# Swaps in a minibinder against a Panacibacter response regulator

Target, a response regulator from Panacibacter: MSTNSRQVRSCLIDDDFIHQFGMKRMIQRYQPSEGVIEFSNGLDAINFFKTPHSDSEIPELIFLDINMPVMNGWEFMDEFVKIRSTIQKKIDIYILSSSTDSQDIQKAKSNPEITDYIVKPLTPDLLKNIFLSEKEKEQIH

Starting binder: SVLEKIKDLTQEEWEFLLMMLEYARRYLKGMGLTTEELINEFVKMQKAGKAKPSSKTKLPKISREEFIRRVKEKLAQ

Predicted structure:
């Protein structure tokens, strides 16, 4: 609400404890007053988004790993697209993967709900730039 | 002491701790994280059942002596 509150709420969907830990510490550095929503697979994540929430509970950013048990990142995207119209908030989704395979990159580019494909690891500087970009988008009328 | 907190870790737990310490050294440099803070956080989360490798995690294979040596080196940094 206030122009002094430029924080962006993040959601992490990744089954790797060490990567989740690293992402949380980087996010806390740049968004210290925002909580981070975490899921270890796509199923728990999609069930969150299928449940009614206030707009303030819905994250603006999703960092999505592809290779996860139960429901992988591509399967999550398939389900997310089906429910996207029920969510009134703009959500940017960044794919995080260790893969540089051009087929994976092109698959991400072909999905309009995916903002970008980032090869792991996500550096602190890149994350800072992502948050700066997100804050600029929120100021657009 | 920090070494006392990790003395009873299983082989897999200390291998995973070392993997976490190396990740932080390589990718979280400049974030103000000390080795002692990382070990304290690991132990806390391990007791809560949250510091566990995923099924796709490849743990380094090292002896206990090498593990202790590497942790002591990192604590001295």
């Amino acid at each position: 609400m206030s122009t002094n509150s430029r924080q962006v709420r993040s959601c992490l969907i990744d089954d790797d404890f060490i990567h989740q830990f690293g992402m949380k510490r980087m996010i806390q550095r740049y968004q210290p007053s925002e909580g981070v929503i975490e899921f270890s697979n796509g199923l728990d994540a999609i069930n969150f988004f299928k449940t009614p929430h206030s707009d303030s509970e819905i994250p603006e950013l999703i960092f999505l790993d592809i290779n996860m048990p139960v429901m992988n990142g591509w399967e999550f995207m398939d389900e997310f697209v089906k429910i996207r119209s029920t969510i009134q908030k703009k959500i940017d989704i960044y794919i995080l993967s260790s893969s540089t395979d051009s087929q994976d990159i092109q698959k991400a580019k072909s999905n309009p709900e995916i903002t970008d494909y980032i090869v792991k690891p996500l550096t602190p500087d890149l994350l800072k730039n992502i948050f700066l970009s997100e804050k600029e988008k929120e100021q657009i009328h | 002491s920090v070494l006392e907190k990790i003395k009873d870790l299983t082989q897999e737990e200390w291998e995973f701790l070392l993997m976490m310490l190396e990740y932080a050294r390589r990718y979280l440099k400049g974030m103000g994280l000390t080795t002692e803070e990382l070990i304290n956080e690991f132990v806390k989360m391990q007791k809560a059942g949250k510091a566990k490798p995923s099924s796709k995690t490849k743990l380094p294979k090292i002896s206990r002596e090498e593990f202790i040596r590497r942790v002591k080196e990192k604590l001295a940094q």

All structures and binding effects described here came from computational prediction, with no laboratory measurement.

## p.Tyr23Phe, p.Leu28Gln, p.Leu33Asn

In the starting binder, the initial reference, Tyr23 of helix 2 lay against target Ile18. In the following loop, Leu28 covered target Phe21, Gly22 and Met26, and Leu33 touched target Arg25. The swaps were predicted to be severely damaging, and no reliable complex emerged. Polar amides in place of the leucines probably weakened hydrophobic packing.

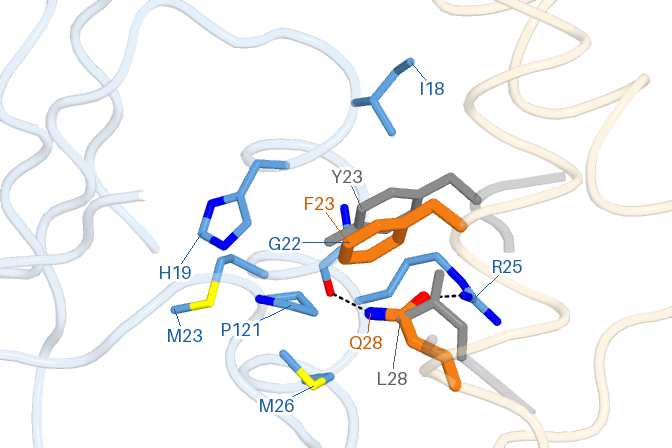
Swaps p.Leu28Gln and p.Tyr23Phe near target Ile18, Gly22 and Met26, with old side chains gray, new ones orange and target residues blue. Only one of the repeated predictions is pictured each time, with dashes for its possible hydrogen bonds; some don't hold up in repeat predictions, and the text doesn't count them.

## p.Met31Glu, p.Lys56Ser

Binder loop residue Met31 contacted target Met26, Arg29 and Pro124. Lys56, also in a loop, formed salt bridges with target Asp15 and Asp65 and hydrogen-bonded to the target's Asn67 backbone. Predicted binding was far weaker, with no dependable placement. Glutamate may have suited the greasy site poorly, and serine could not pair charges.

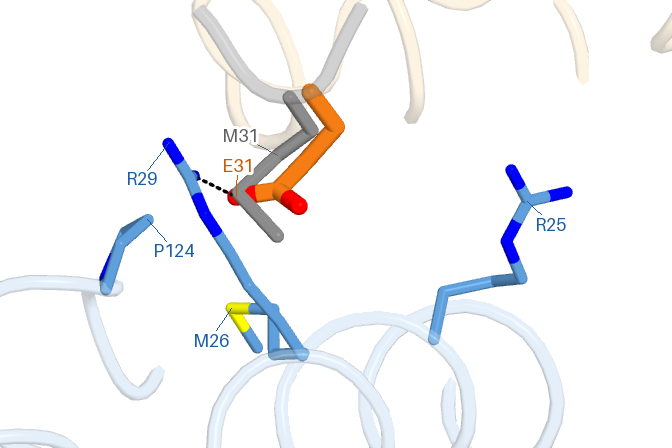
Swap p.Met31Glu beside target Met26, Arg29 and Pro124.

## p.Phe16Pro, p.Met20Tyr, p.Tyr27Phe

Along binder helix 2, Phe16 touched target Phe17 and Ile18, Met20 touched target Ile18 and Phe21, and Tyr27 met target Pro121. This mutant was predicted to be very harmful and could not be positioned confidently. Proline, which disrupts helical hydrogen bonding, was the likeliest culprit.

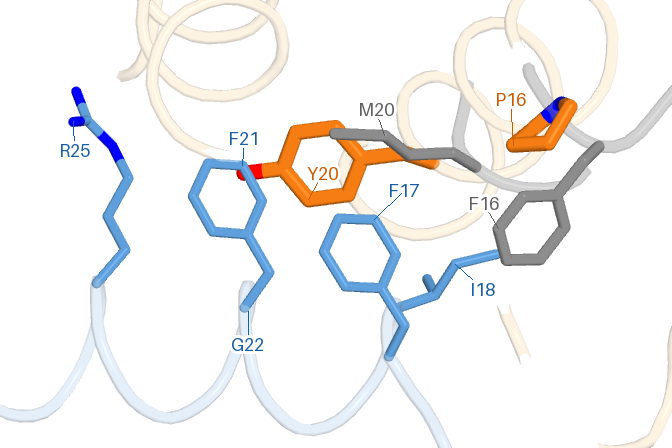
Swaps p.Met20Tyr and p.Phe16Pro near target Phe17, Ile18 and Phe21.

## p.Tyr23His, p.Glu41Phe

Binder Tyr23 rested on target Ile18, and Glu41 of helix 3 on target Phe21. The prediction was for much weaker binding, without a trustworthy arrangement. The smaller, more polar histidine may have covered the isoleucine poorly, though the swaps could not be separated.

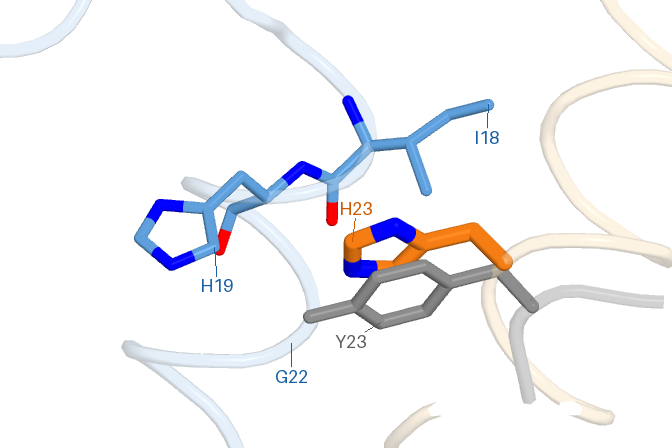
Swap p.Tyr23His near target Ile18, His19 and Gly22, with the mutant laid onto the reference pose.

## p.Phe16Leu, p.Glu41Tyr, p.Thr57Gln

Binder Phe16 contacted target Phe17 and Ile18, Glu41 contacted target Phe21, and loop residue Thr57 had no stable partner. The swaps were predicted to be advantageous, and this mutant became the reference.

Leu16 and Tyr41 kept the old partners, while Gln57 hydrogen-bonded to target Asp16. Binder Leu33, Phe42 and Ser54 gained contact with target Phe21, Phe17 and Asp16, respectively. Glutamine's longer reach and a ring beside target Phe21 were both plausible contributors.

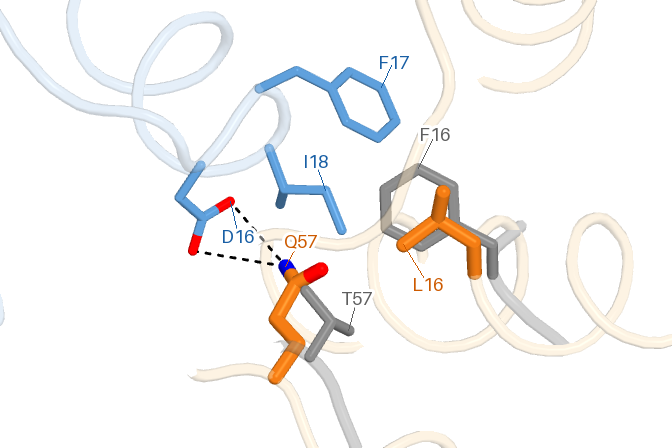
Swaps p.Phe16Leu and p.Thr57Gln near target Asp16, Phe17 and Ile18.

## p.Tyr27Ile, p.Lys74Ile

Binder Tyr27 lay on target Pro121, whereas Lys74 in helix 4 made no lasting target contact. Predicted binding was stronger, so both swaps entered the reference.

Ile27 retained the proline contact, and Ile74 stayed off the interface. Binder Tyr23 gained target Gly22, while Gly30 lost its backbone hydrogen bond to target Arg29. A compact hydrophobe may have fitted the proline better, but an indirect effect of Ile74 remained possible.

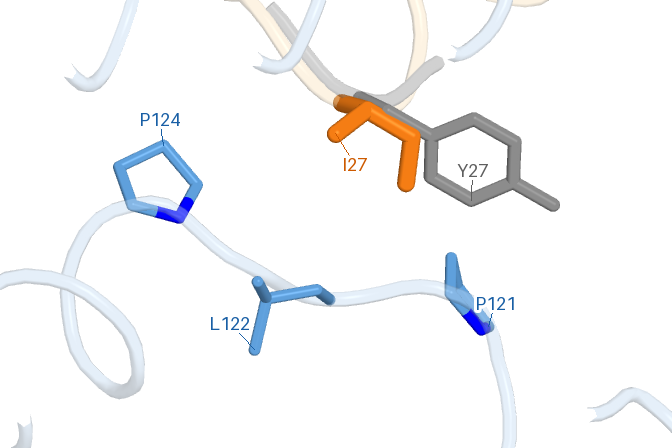
Swap p.Tyr27Ile beside target Pro121, Leu122 and Pro124.

## p.Tyr23Asn, p.Arg26Lys, p.Ala51Asp

Binder Tyr23 covered target Ile18 and Gly22, nearby Arg26 grazed target Pro121, and loop residue Ala51 touched target Phe17. The combination was predicted to be highly damaging.

None of the new residues held a contact, and the binder shifted, pulling Leu16 off target Phe17 and Met20 off target Phe21. Asparagine and aspartate were probably too polar for these nonpolar partners.

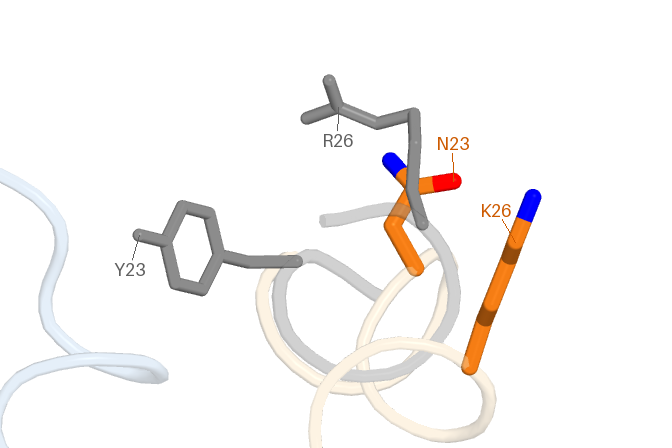
Swaps p.Tyr23Asn and p.Arg26Lys, with the old binder laid onto the new pose and no target residue close enough to draw.

## p.Met19Thr, p.Leu28Phe

Binder Met19 in helix 2 brushed target Ile18, and Leu28 spanned target Phe21, Gly22 and Met26. Much weaker binding was predicted.

Thr19 made no steady contact. Phe28 kept target Gly22 and Met26 but lost Phe21, and binder Tyr23 left target Gly22. The rigid ring perhaps fitted this space less well than leucine.

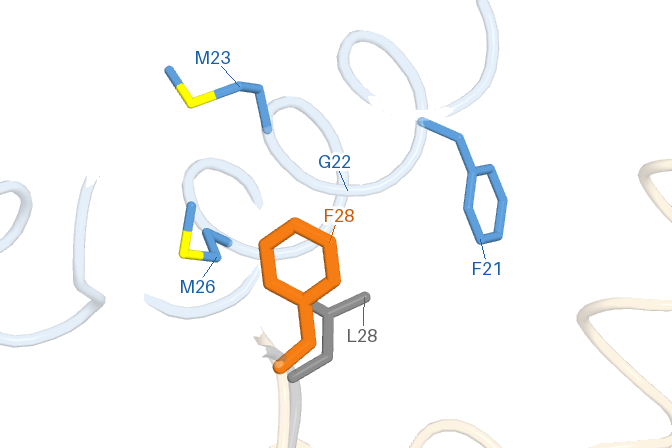
Swap p.Leu28Phe among target Phe21, Gly22 and Met26.

## p.Phe42Trp, p.Ser54Tyr, p.Lys56Met

Binder Phe42 in helix 3 touched target Phe17, and loop residue Ser54 lay against target Asp15 and Asp16. Lys56 paired with target Asp65 but sat near the like-charged target Lys120. These swaps were predicted to be very harmful.

Trp42 kept its partner, but Tyr54 and Met56 disengaged and the binder moved. The acidic target loop seemingly preferred a small polar residue and a positive charge to greasier replacements.

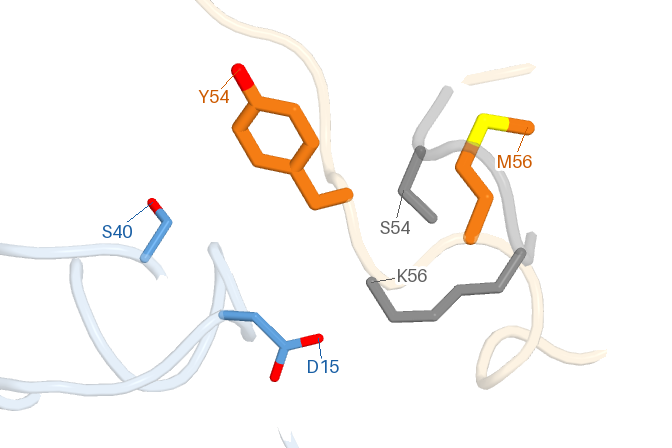
Swaps p.Lys56Met and p.Ser54Tyr with target Asp15 and Ser40, the old binder laid onto the new pose.

## p.Met20Phe, p.Phe67Ala

Binder Met20 bridged target Ile18 and Phe21, while Phe67 in helix 4 had no steady target partner. The pair was predicted to be helpful and was carried into the reference.

Phe20 touched the same target residues, and Ala67 touched none. An aromatic ring may have filled this hydrophobic site more fully, although the contact pattern alone did not explain the gain.

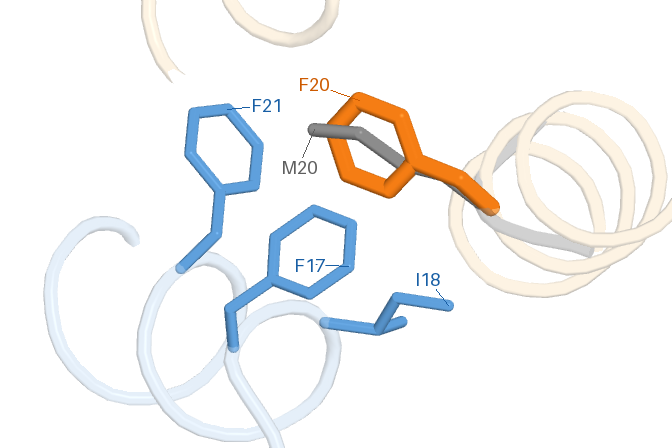
Swap p.Met20Phe beside target Phe17, Ile18 and Phe21.

## p.Met19Trp, p.Lys52Met

Binder Met19 rested on target Ile18, and loop residue Lys52 just reached target Phe17. Predicted binding fell sharply.

Trp19 lost its contact, Met52 remained marginal, and the binder slid, separating Leu16 from target Phe17 and Phe20 from target Phe21. Tryptophan may have been too bulky here.

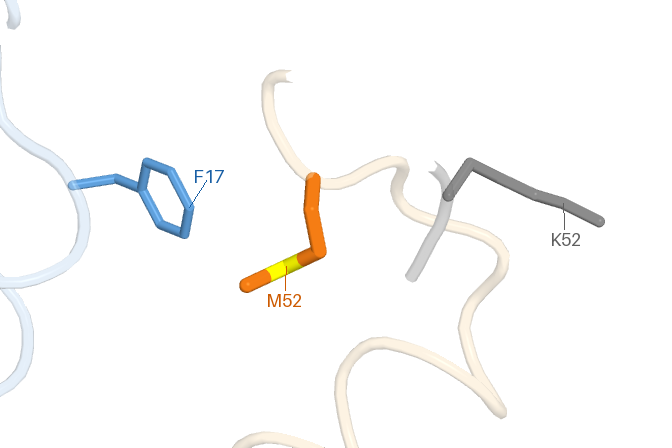
Swap p.Lys52Met near target Phe17, with the old binder laid onto the new pose.

## p.Leu33Phe, p.Leu38Phe

Binder Leu33 contacted target Phe21 and Arg25, and Leu38 in helix 3 also met target Phe21. Predicted binding was weaker.

Phe38 held its contact, but Phe33 kept only target Arg25, and binder Leu28 traded target Gly22 for Arg25. The added rings possibly crowded the space around target Phe21.

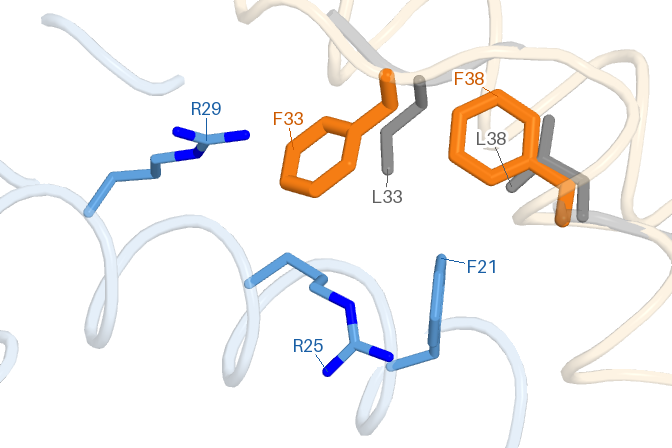
Swaps p.Leu33Phe and p.Leu38Phe near target Phe21, Arg25 and Arg29.

## p.Leu28His, p.Met31Trp

Binder Leu28 covered target Phe21, Gly22 and Met26, and Met31 reached target Met26, Arg29 and Pro124. The swaps were predicted to be severely damaging.

The residues roughly exchanged sites: His28 touched target Met26 and Pro124, while Trp31 met target Phe21, Gly22 and Arg25, hydrogen-bonding through the backbone with Arg25. Binder Ile27 lost target Pro121. Rings apparently fitted this loop less well than aliphatic chains.

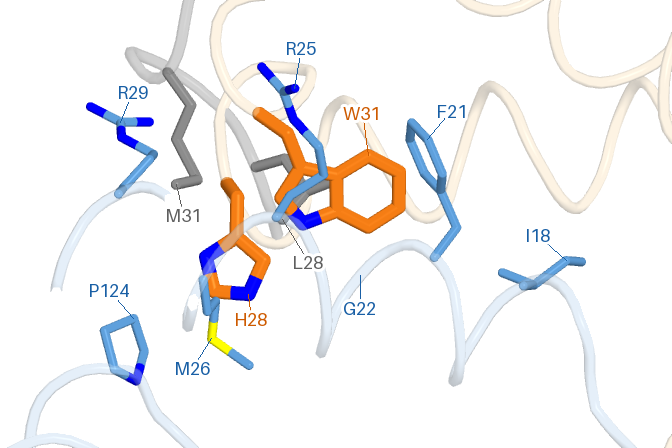
Swaps p.Met31Trp and p.Leu28His near target Phe21, Arg25, Met26 and Pro124, with the old binder laid onto the new pose.

## p.Tyr23Ile, p.Lys56Asn

Binder Tyr23 spanned target Ile18 and Gly22, and Lys56 now leaned on target Asn67. For this mutant, predicted binding was far weaker.

Ile23 retained only target Ile18, and Asn56 still touched target Asn67. The loss of tyrosine's reach, or of a positive charge near the target's aspartates, could have been responsible.

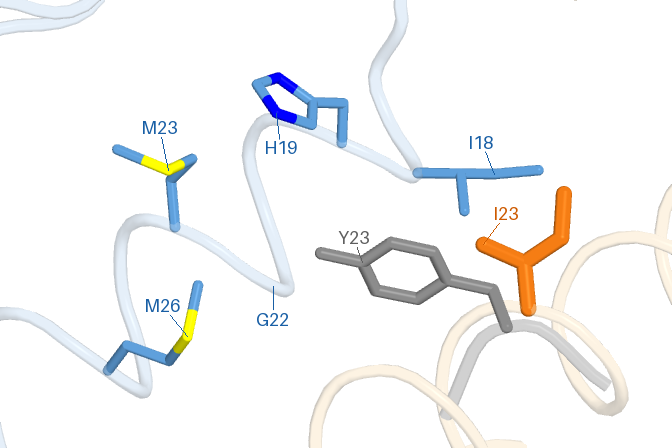
Swap p.Tyr23Ile near target Ile18, Gly22 and Met26.

## p.Leu33Thr, p.Tyr41Leu, p.Lys50Gly

Binder Leu33 and Tyr41 both touched target Phe21, with Leu33 also on target Arg25, while loop residue Lys50 skimmed target Phe17. The set was predicted to be very harmful and gave no credible complex. Smaller side chains probably left target Phe21 poorly covered, and glycine may have loosened the loop.

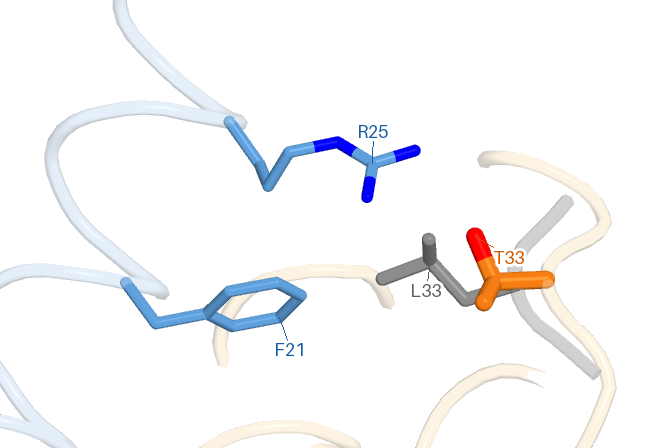
Swap p.Leu33Thr near target Phe21 and Arg25, with the mutant laid onto the reference pose.

## p.Leu16Lys, p.Ser55Gly

Binder Leu16 sat against target Phe17, and loop residue Ser55 hydrogen-bonded to target Asp15 and the target's Asn67 backbone. The model predicted much weaker binding.

Neither replacement held a contact, and the binder shifted. Lysine likely suited the aromatic partner poorly, and glycine had no hydroxyl to offer.

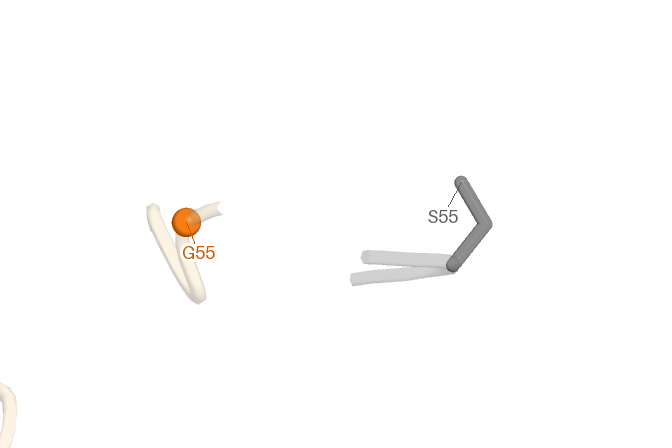
Swap p.Ser55Gly, with the old binder laid onto the new pose and no target residue within drawing range.

## p.Leu16Asp, p.Lys56Ala

Binder Leu16 contacted target Phe17, and Lys56 contacted target Asn67. These swaps were predicted to be highly damaging.

Both contacts vanished, and the binder adopted a different placement. Like the earlier lysine, aspartate put a charge at a nonpolar site, which suggested that position 16 needed a hydrophobe, although truncating Lys56 may also have mattered.

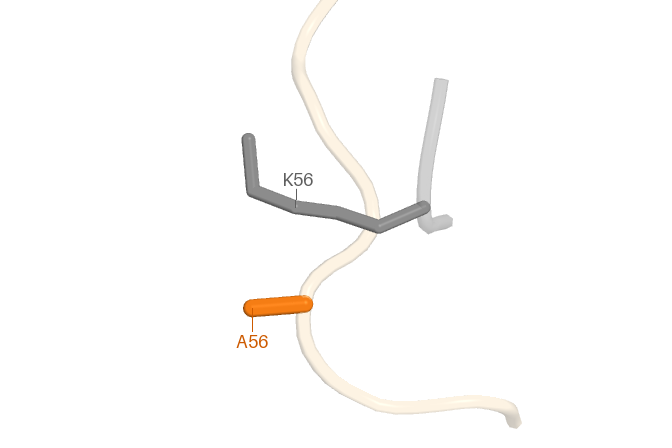
Swap p.Lys56Ala, with the old binder laid onto the new pose and no target residue near enough to show.

## p.Leu28Ile, p.Gln57Leu

Binder Leu28 lay across target Phe21, Gly22 and Met26, and Gln57 hydrogen-bonded to target Asp16. Predicted binding dropped steeply.

Ile28 kept target Phe21 but exchanged Gly22 and Met26 for Arg25, and Leu57 made no steady contact. Isoleucine's different branching may have disturbed the fit, while leucine's side chain could not hydrogen-bond.

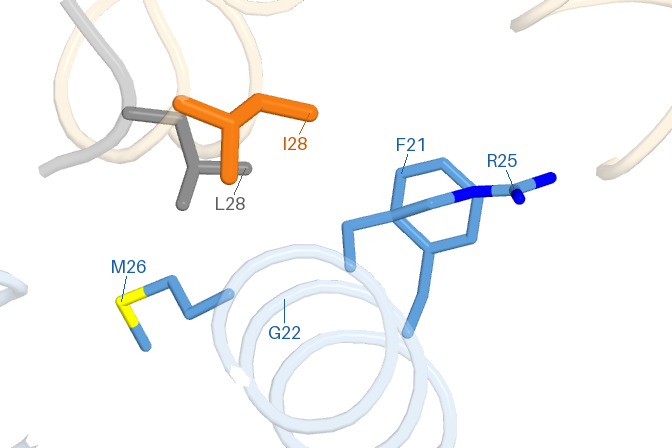
Swap p.Leu28Ile among target Phe21, Gly22, Arg25 and Met26.

## p.Met31Asp, p.Gln57Ser

Binder Met31 touched target Met26, Arg29 and Pro124, and Gln57 bonded to target Asp16. The mutant was predicted to be harmful.

Asp31 formed a salt bridge with target Arg29 but gave up Met26 and Pro124, and Ser57 fell short of target Asp16. The new ion pair apparently did not repay the lost packing and hydrogen bond.

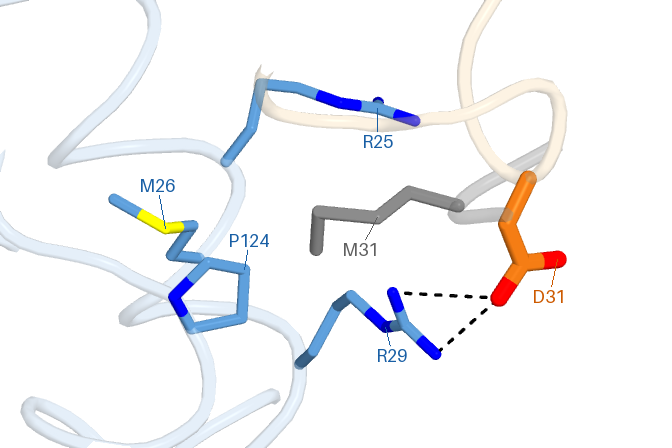
Swap p.Met31Asp near target Met26, Arg29 and Pro124.

## The final reference

The best design carried p.Phe16Leu, p.Met20Phe, p.Tyr27Ile, p.Glu41Tyr, p.Thr57Gln, p.Phe67Ala and p.Lys74Ile. Its predicted binding was far stronger than the starting binder's, and its interface was modelled with confidence.

Final sequence: SVLEKIKDLTQEEWELLLMFLEYARRILKGMGLTTEELINYFVKMQKAGKAKPSSKQKLPKISREEAIRRVKEILAQ

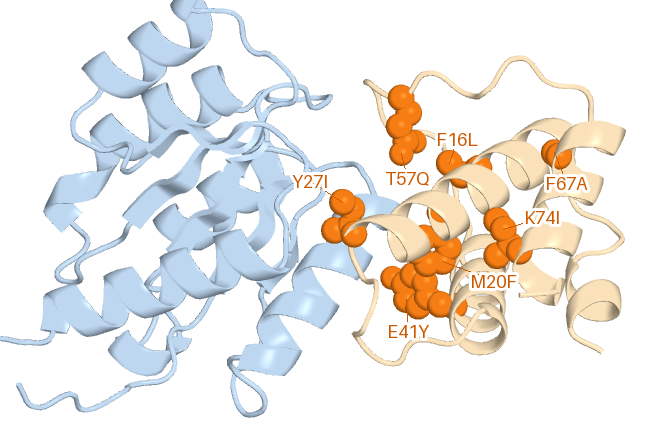
The final complex, with the target pale blue, the binder pale orange and side chains that differ from the start as orange spheres.

## What the predictions favored

The predictions favored hydrophobic cover for the target helix bearing Phe17, Ile18 and Phe21. Binder Leu16, Phe42, Met45 and Ala51 surrounded target Phe17. Binder Met19, Phe20 and Tyr23 covered target Ile18, and binder Phe20, Leu28, Leu33, Leu38 and Tyr41 enclosed target Phe21. Binder Ile27 and Met31 extended the nonpolar surface to target Pro121 and Pro124.

Target Asp15, Asp16 and Asn67 were best served by a polar binder loop, with serines at 54 and 55, lysine at 56 and a long hydrogen-bonding glutamine at 57.

Because swaps always came in groups, lessons about single positions remained inferences. Every mutant that replaced binder Tyr23, Leu28, Met31, Leu33 or Lys56 had weaker predicted binding. The predictions also argued against proline or charge at binder position 16, added bulk at 19 or in the loop from 28 to 33, and greasy side chains facing the target's aspartates.